Client: The target is a caspase family p20 domain-containing protein from Rotaria magnacalcarata, possibly just one domain of it: MTSATLRSKKRALVIGIDQYVDKASTLQTCVADAIDLGKALREIKFEISQETNCSYTRFKEMTDNFMRTIQNGDFIVFYFAGHGLQSDDKNYLLSSDYC

The starting design is a 78-residue minibinder: MLKIKVKNKNGEEEEMTIEEVAKKIEELAEKAEKEGLKYEEIELDVEEDGLVSYLFIYSSDDDDDDDVIVGLNKFKIQ

Co-folded model of the target and the binder:
Amino acid sequence: MTSATLRSKKRALVIGIDQYVDKASTLQTCVADAIDLGKALREIKFEISQETNCSYTRFKEMTDNFMRTIQNGDFIVFYFAGHGLQSDDKNYLLSSDYC
Amino acid sequence: MLKIKVKNKNGEEEEMTIEEVAKKIEELAEKAEKEGLKYEEIELDVEEDGLVSYLFIYSSDDDDDDDVIVGLNKFKIQ
């Protein structure tokens, strides 16, 4: 019986976006918050996937890859800081190249 | 340390530093390991300029990956 290969893991996807195409939408703290959370979670043994100021394509790649790595019994954290938009009862997380 | 707003289980907004968020996550991870906590979601809604801080936390002691997909699909990427 092996325990190491069957052990649940702690995994986090951490995204922070301050920079946007519309410069009036520039934020100040989201990248720093993402970096700080990633650092703190790594100290408590999370496997961290982290990206800052990512485009739509990169954000989608990060989420797709993250979901592909999840194993049964894992403890999962997803964190996003940036702009959101609500339209027609749908909630959107806006990537850096949202236009 | 910068603060973010999160909703608690009563729907009330709280301000937490990143350190406080990380400590909460550590507590939930320990509880999940000991007690089999299956699911908890912490989210922050839109503020003035449409700012969102969203935190989704999931833990399961069974083989159901679909709950993570459902949680992540509450929001769409644009």

Where does it sit?

Consultant: Every structure and binding outcome here is a prediction, and nothing has been measured. The binder's first helix lies across target residues D33 to F46 and F75. Its fourth strand pairs with the target strand from I76 to G84, its second helix meets target M67 and I70, and its terminal strand runs along target N91 to S95.

Client: The first mutant has I18Y and A22N. Binder I18 rests on target D33, D36 and L37, and A22 on target A40. Good or bad for binding?

Consultant: Very bad, by prediction. No reliable bound pose emerges. A bulky ring and a polar amide may not fit between the helices, though either could be responsible.

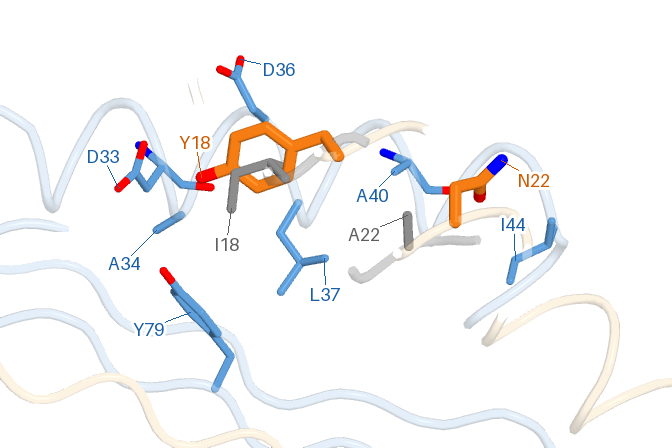
I18Y and A22N near target D33, D36, L37 and A40, with old side chains gray, new ones orange and target residues blue. Here and below, any dashes link polar atoms that lie close in one sampled model; the text goes by what most predictions agree on, which may be fewer bonds.

Client: Take L51R with K76V. Binder L51 touches target G82, while K76 lies on target Y92 and makes backbone hydrogen bonds to N91 and L93. True or false: this mutant binds about as well as the start?

Consultant: False; it is predicted to bind better and becomes the best design so far. R51 reaches target L27 and C30, hydrogen-bonds to T29 and Y79, and forms a salt bridge with D33. V76, a natural strand former, keeps the backbone bonds and adds target K90. Arginine's polar network is a plausible cause, but valine may contribute.

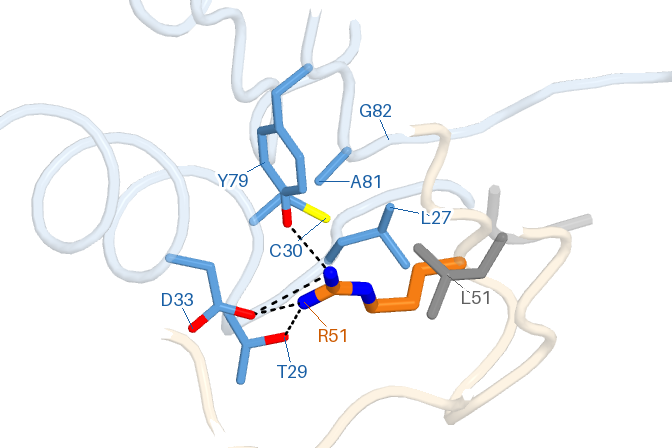
L51R among target L27, T29, C30, D33 and Y79.

Client: Binder F75 nestles against target F78, N91 and L93, and I77 against target Y56, F59, K60 and T63. How does F75K with I77E compare with the best design so far?

Consultant: It is expected to bind far worse. Both new side chains only graze the target, probably because charges suit these largely hydrophobic surfaces poorly.

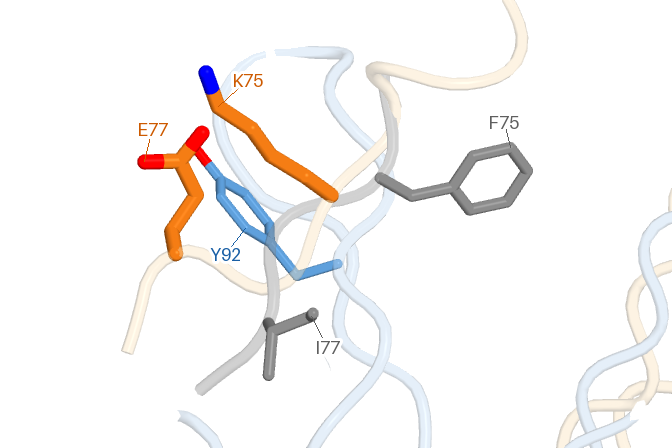
I77E and F75K near target Y92, with the old binder overlaid on the new pose.

Client: Binder E33 has no stable partner, and K74 makes a backbone hydrogen bond to target N91. Would you keep or drop E33F with K74F?

Consultant: Drop it; predicted binding suffers. F33 reaches target S8, K10 and F75, and F74 reaches target T63, F78, N91 and L93. But position 74 loses its backbone bond, and binder F75 leaves target F78. The new ring may displace a well-placed neighbor.

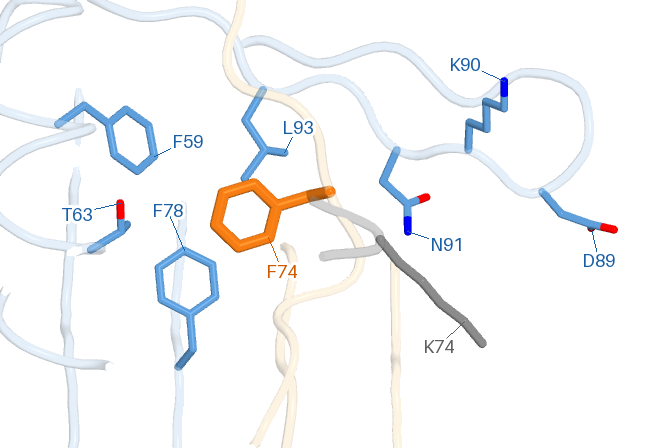
K74F beside target T63, F78, N91 and L93.

Client: Binder D62, in a loop, only brushes target N72. Is the design a worse binder after D62Q?

Consultant: No, it is modelled to bind about the same. Glutamine stays just as peripheral, so the charge probably matters little. Aspartate stays.

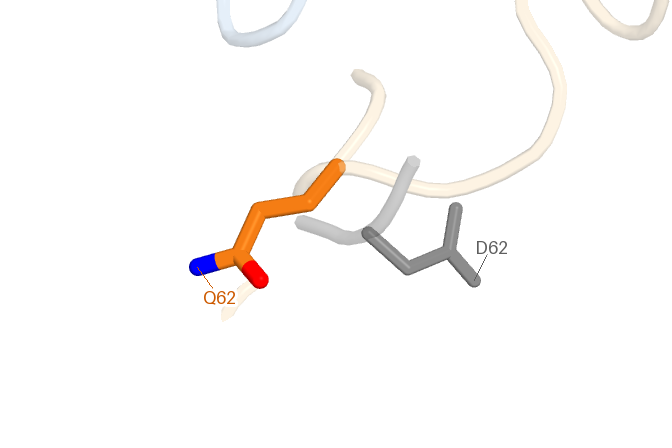
D62Q, with no target residue near enough to be drawn.

Client: Now R51H with V76L. Binder R51 holds its network around target D33, and V76 lies on target K90 and Y92. Good or bad?

Consultant: Bad, in the prediction. L76 preserves valine's contacts. H51 still touches target L27 and C30 but loses the hydrogen bonds and salt bridge, which suggests arginine's reach and charge matter.

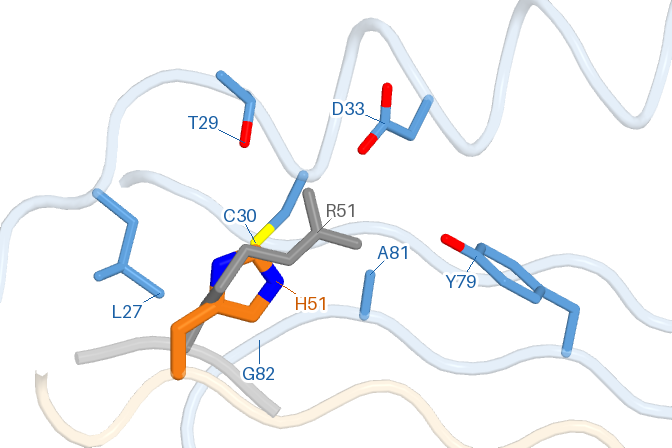
R51H facing target T29, D33 and Y79.

Client: Binder E26 leans on target I44, and G50 skims target H83. True or false: E26R with G50N binds about as well as the best design so far?

Consultant: True, as computed, so neither is adopted. R26 still leans on target I44, perhaps because either charge comes with a usable hydrocarbon stem. N50 hardly engages.

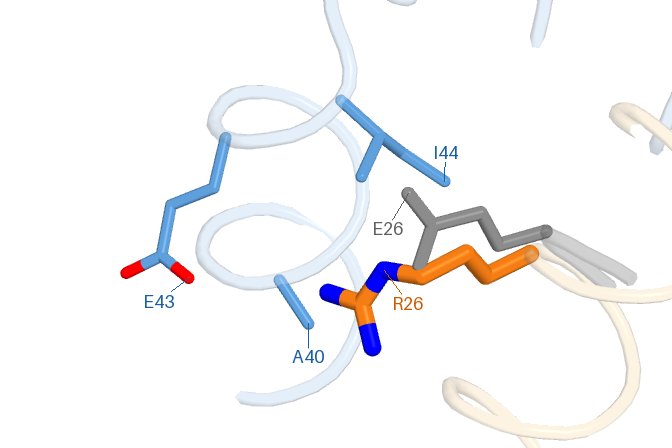
E26R near target A40, E43 and I44.

Client: Binder S59 sits against target F75, and K74 has its backbone bond to target N91. How does S59L with K74A compare?

Consultant: Predicted binding is far worse. L59 still meets target F75, but A74 has no stable contact, and binder F75 slips off target F78 and N91. Leucine may crowd its site, or alanine may unsettle the approach to the terminal strand.

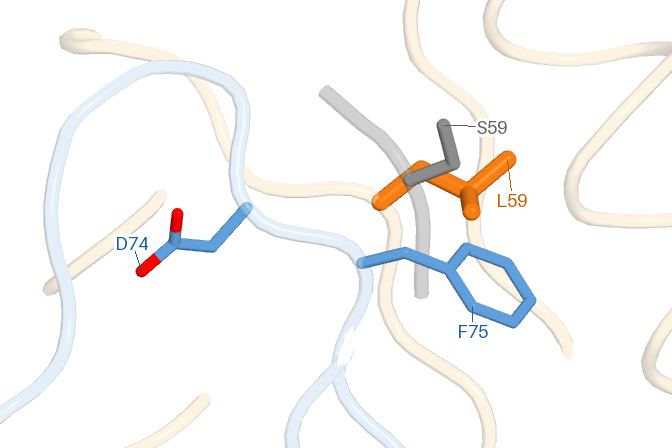
S59L next to target D74 and F75.

Client: Binder F56 both packs against target F78 and pairs with its backbone. Keep or drop F56E?

Consultant: Drop it; modelled binding weakens. The backbone bond to F78 survives, but the side-chain packing goes, as does binder K74's bond to target N91. Strand pairing apparently needs nonpolar support here.

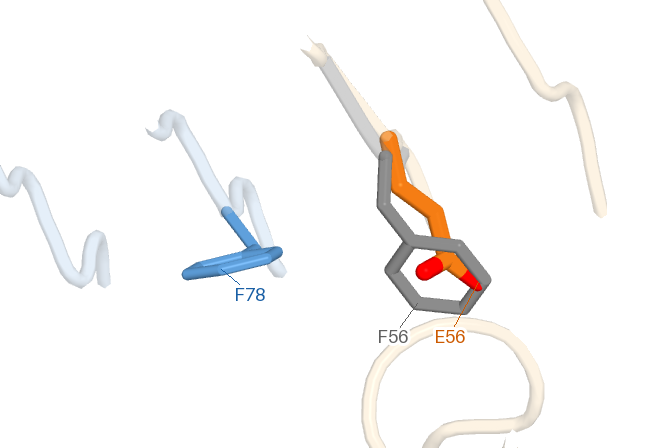
F56E beside target F78.

Client: Consider K74T with Q78F. Binder K74 bonds to target N91, while Q78 lies on target Y92, L94 and Y98 and bonds through its backbone to L93 and S95. Does binding get worse?

Consultant: No, it is predicted to stay about level, and the pair is not adopted. T74 retains the backbone bond to target N91 and adds a hydrogen bond there. F78 covers the same surface as glutamine. Preserved backbone pairing may explain the tolerance.

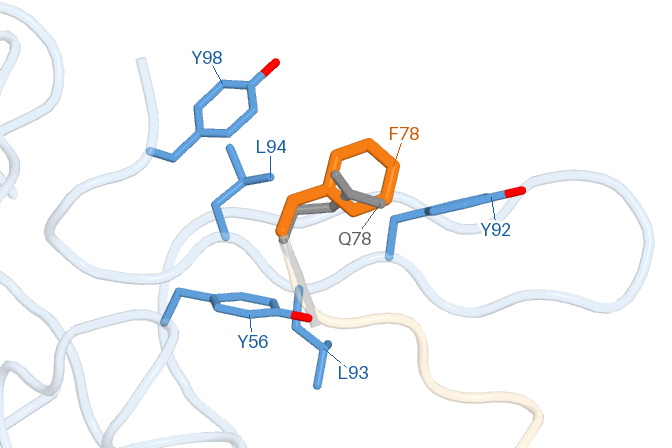
Q78F against target Y92, L94 and Y98.

Client: Binder L72 spans target M67 and F78, close to K74's bond with target N91. Is L72V with K74E good or bad?

Consultant: Bad, according to the prediction. The shorter valine reaches only target M67, and E74 loses the bond to N91. Either loss could loosen this end of the helix.

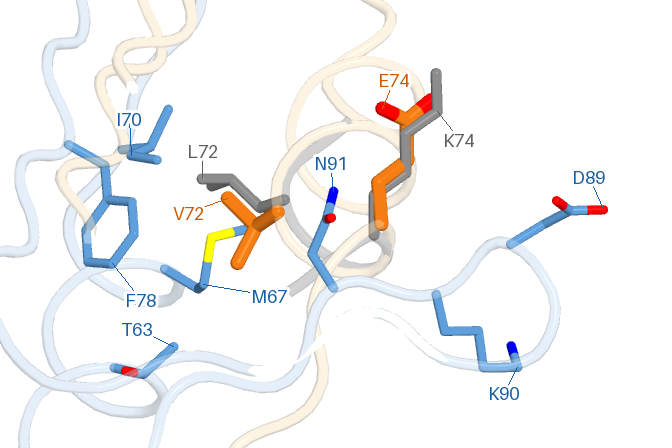
L72V and K74E near target M67, F78 and N91.

Client: Binder I18 rests on target D33, D36 and L37, and binder F75 on target F78, N91 and L93. True or false: I18N with F75Y leaves binding about unchanged?

Consultant: False; it is expected to bind worse. Y75 keeps the ring's contacts, whereas N18 only grazes target D36 and A40. Lost helix packing seems the likelier cause, though the added hydroxyl could also cost something.

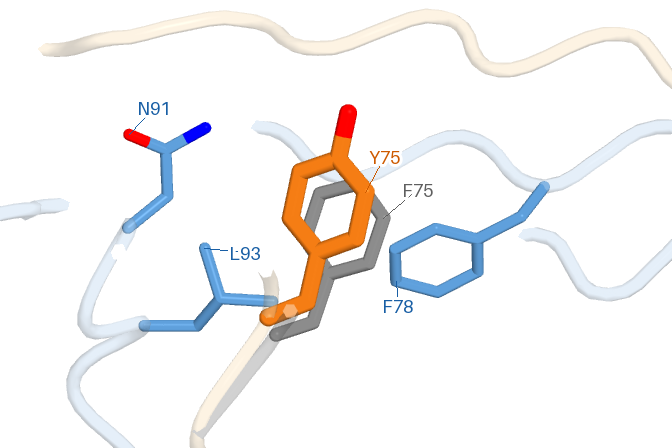
F75Y beside target F78, N91 and L93.

Client: Binder Y54 pairs with the backbone of target F80 and touches N91. How does Y54A compare?

Consultant: It is predicted to bind better and becomes the best design so far. Alanine keeps the backbone bond and gives up N91, while binder I4, V52 and F56 gain contact with target Y79, H83 and I76, respectively. Removing the ring may let the strand settle more snugly.

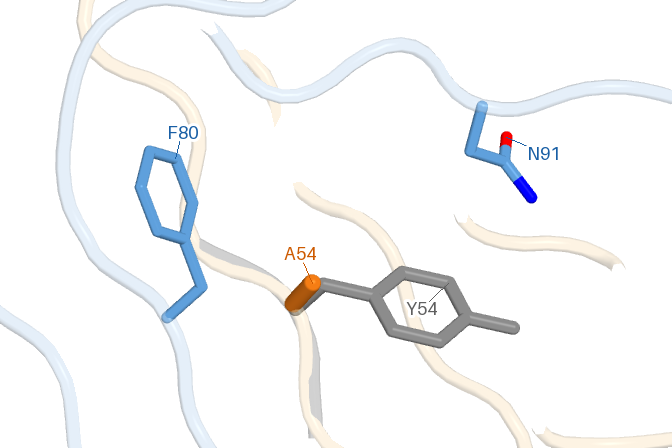
Y54A near target F80 and N91.

Client: Binder S60, in a loop, scarcely meets target G73. Keep or drop S60V?

Consultant: Drop it; computed binding declines. Yet valine touches target I70 and D74 and makes backbone bonds to G73 and D74. The contacts don't explain this result.

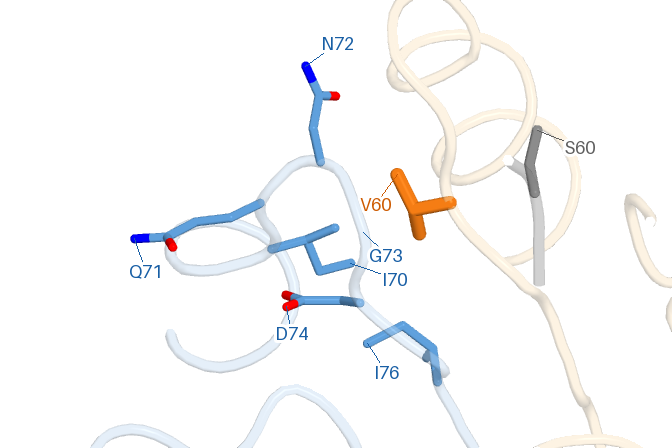
S60V near target I70, G73 and D74.

Client: Binder A29 sits on target F75, and binder E33 has no lasting contact. Is binding worse after A29G with E33D?

Consultant: Yes, the prediction is worse. Glycine nearly loses target F75, and the aspartate finds no partner. Both also favor helices less than the residues they replace, which may add to the cost of the missing methyl.

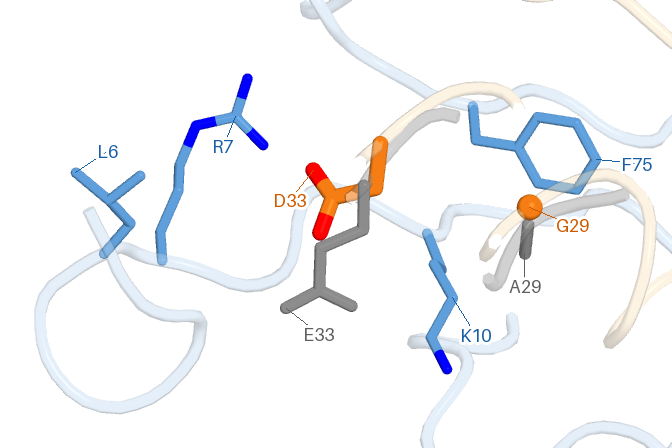
A29G and E33D near target K10 and F75.

Client: Binder L44 touches target Q86, and binder F75 lies on target F78, N91 and L93. Is L44F with F75S good or bad?

Consultant: Very bad, as modelled. F44 finds no stable contact, and S75 retains only target L93. Serine is probably too small and polar to replace the ring, although L44F may share the blame.

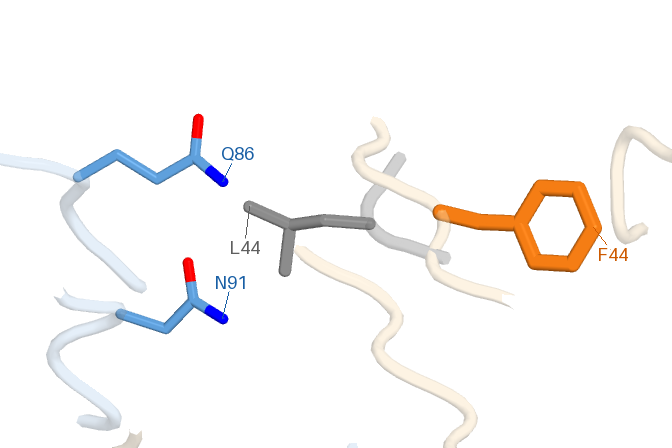
L44F near target Q86 and N91.

Client: Binder V46 has no regular partner, and D65 touches target N72. True or false: V46Q with D65I binds about like the best design so far?

Consultant: False; predicted binding improves, making this the best design so far. Q46 just brushes target G84. I65 lies against target Q71 and N72, with a backbone hydrogen bond to N72. A better seat on that loop is plausible, but neither substitution appears alone.

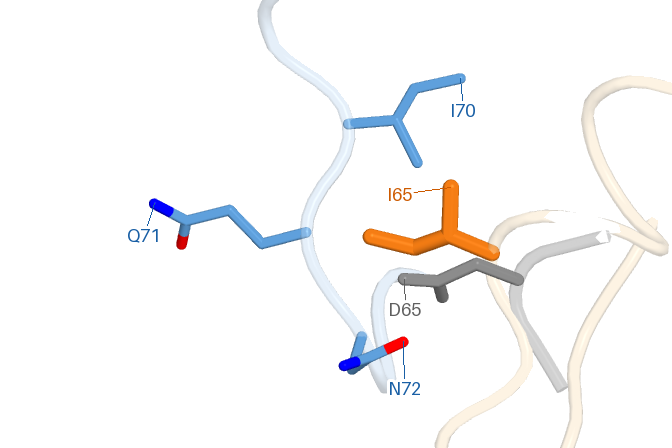
D65I beside target I70, Q71 and N72.

Client: Binder E26 leans on target I44, and I77 fits among target Y56, F59, K60 and T63. How does E26Q with I77L compare?

Consultant: It is expected to bind worse. Q26 keeps its contact, while L77 loses target T63. Since position 26 tolerated arginine in an earlier mutant, isoleucine's branched shape is the likelier loss.

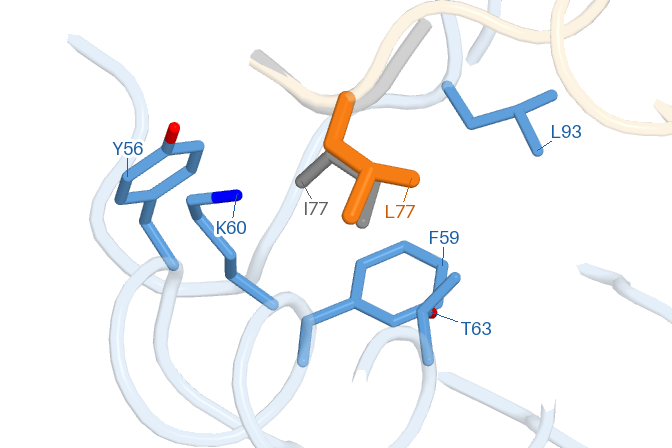
I77L among target Y56, F59, K60 and T63.

Client: Binder L2 barely reaches target T29, and S60 barely reaches target G73. Keep or drop L2R with S60V?

Consultant: Drop it; predicted binding falls. R2 touches target T29 and forms a salt bridge with D33, while V60 again bonds to the backbone of target G73 and D74. S60V was unfavorable alone, so it may be responsible, leaving arginine's effect uncertain.

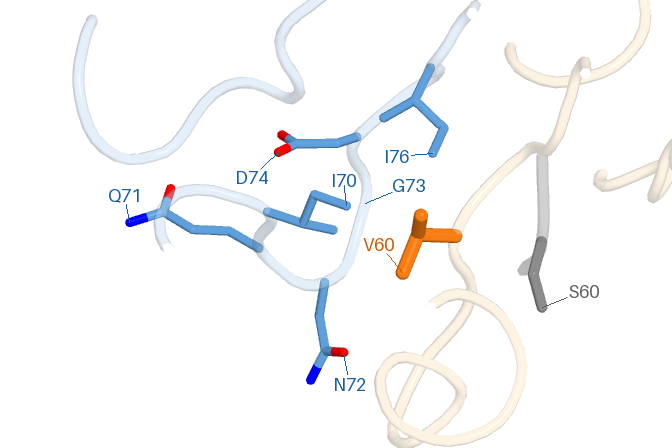
S60V along the target loop from I70 to D74.

Client: Which design comes out best overall?

Consultant: The one carrying V46Q, L51R, Y54A, D65I and K76V. It is predicted to bind far better than the start, with a confidently modelled interface.

Its sequence is: MLKIKVKNKNGEEEEMTIEEVAKKIEELAEKAEKEGLKYEEIELDQEEDGRVSALFIYSSDDDDIDDVIVGLNKFVIQ

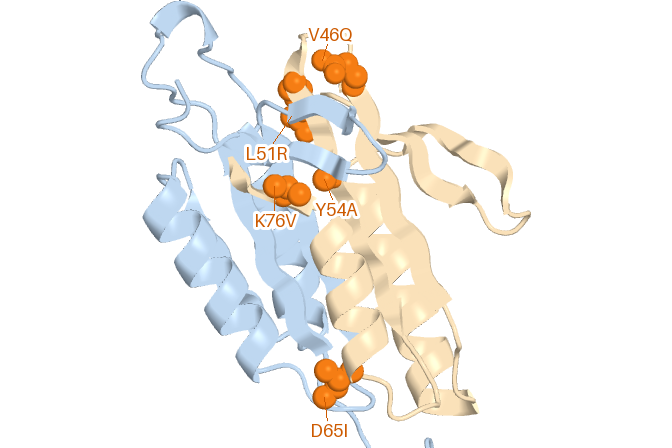
The final complex, with the target pale blue, the binder pale orange and side chains changed from the start as orange spheres.

Client: So what does this target want from a binder?

Consultant: The predictions favor strand pairing backed by well-fitted nonpolar side chains. Binder positions 52, 54, 56 and 58 pair along target I76 to G82, preferring small alanine at 54 and phenylalanine at 56. Positions 74, 76 and 78 bond along target N91 to S95, with phenylalanine at 75 against target F78 and L93, and isoleucine at 77 against Y56 and F59.

They also favor arginine at binder position 51 for target T29, D33 and Y79, and compact nonpolar residues such as I18 and A29 on the first helix. Leucine at 72 and isoleucine at 65 seem useful, though that evidence comes from paired substitutions. Positions 26, 62 and 78 look more permissive.

They argue against charges at binder positions 56, 75 and 77, valine at 60, and changes that break position 74's backbone bond to target N91. Extra contacts alone do not reliably improve predicted binding.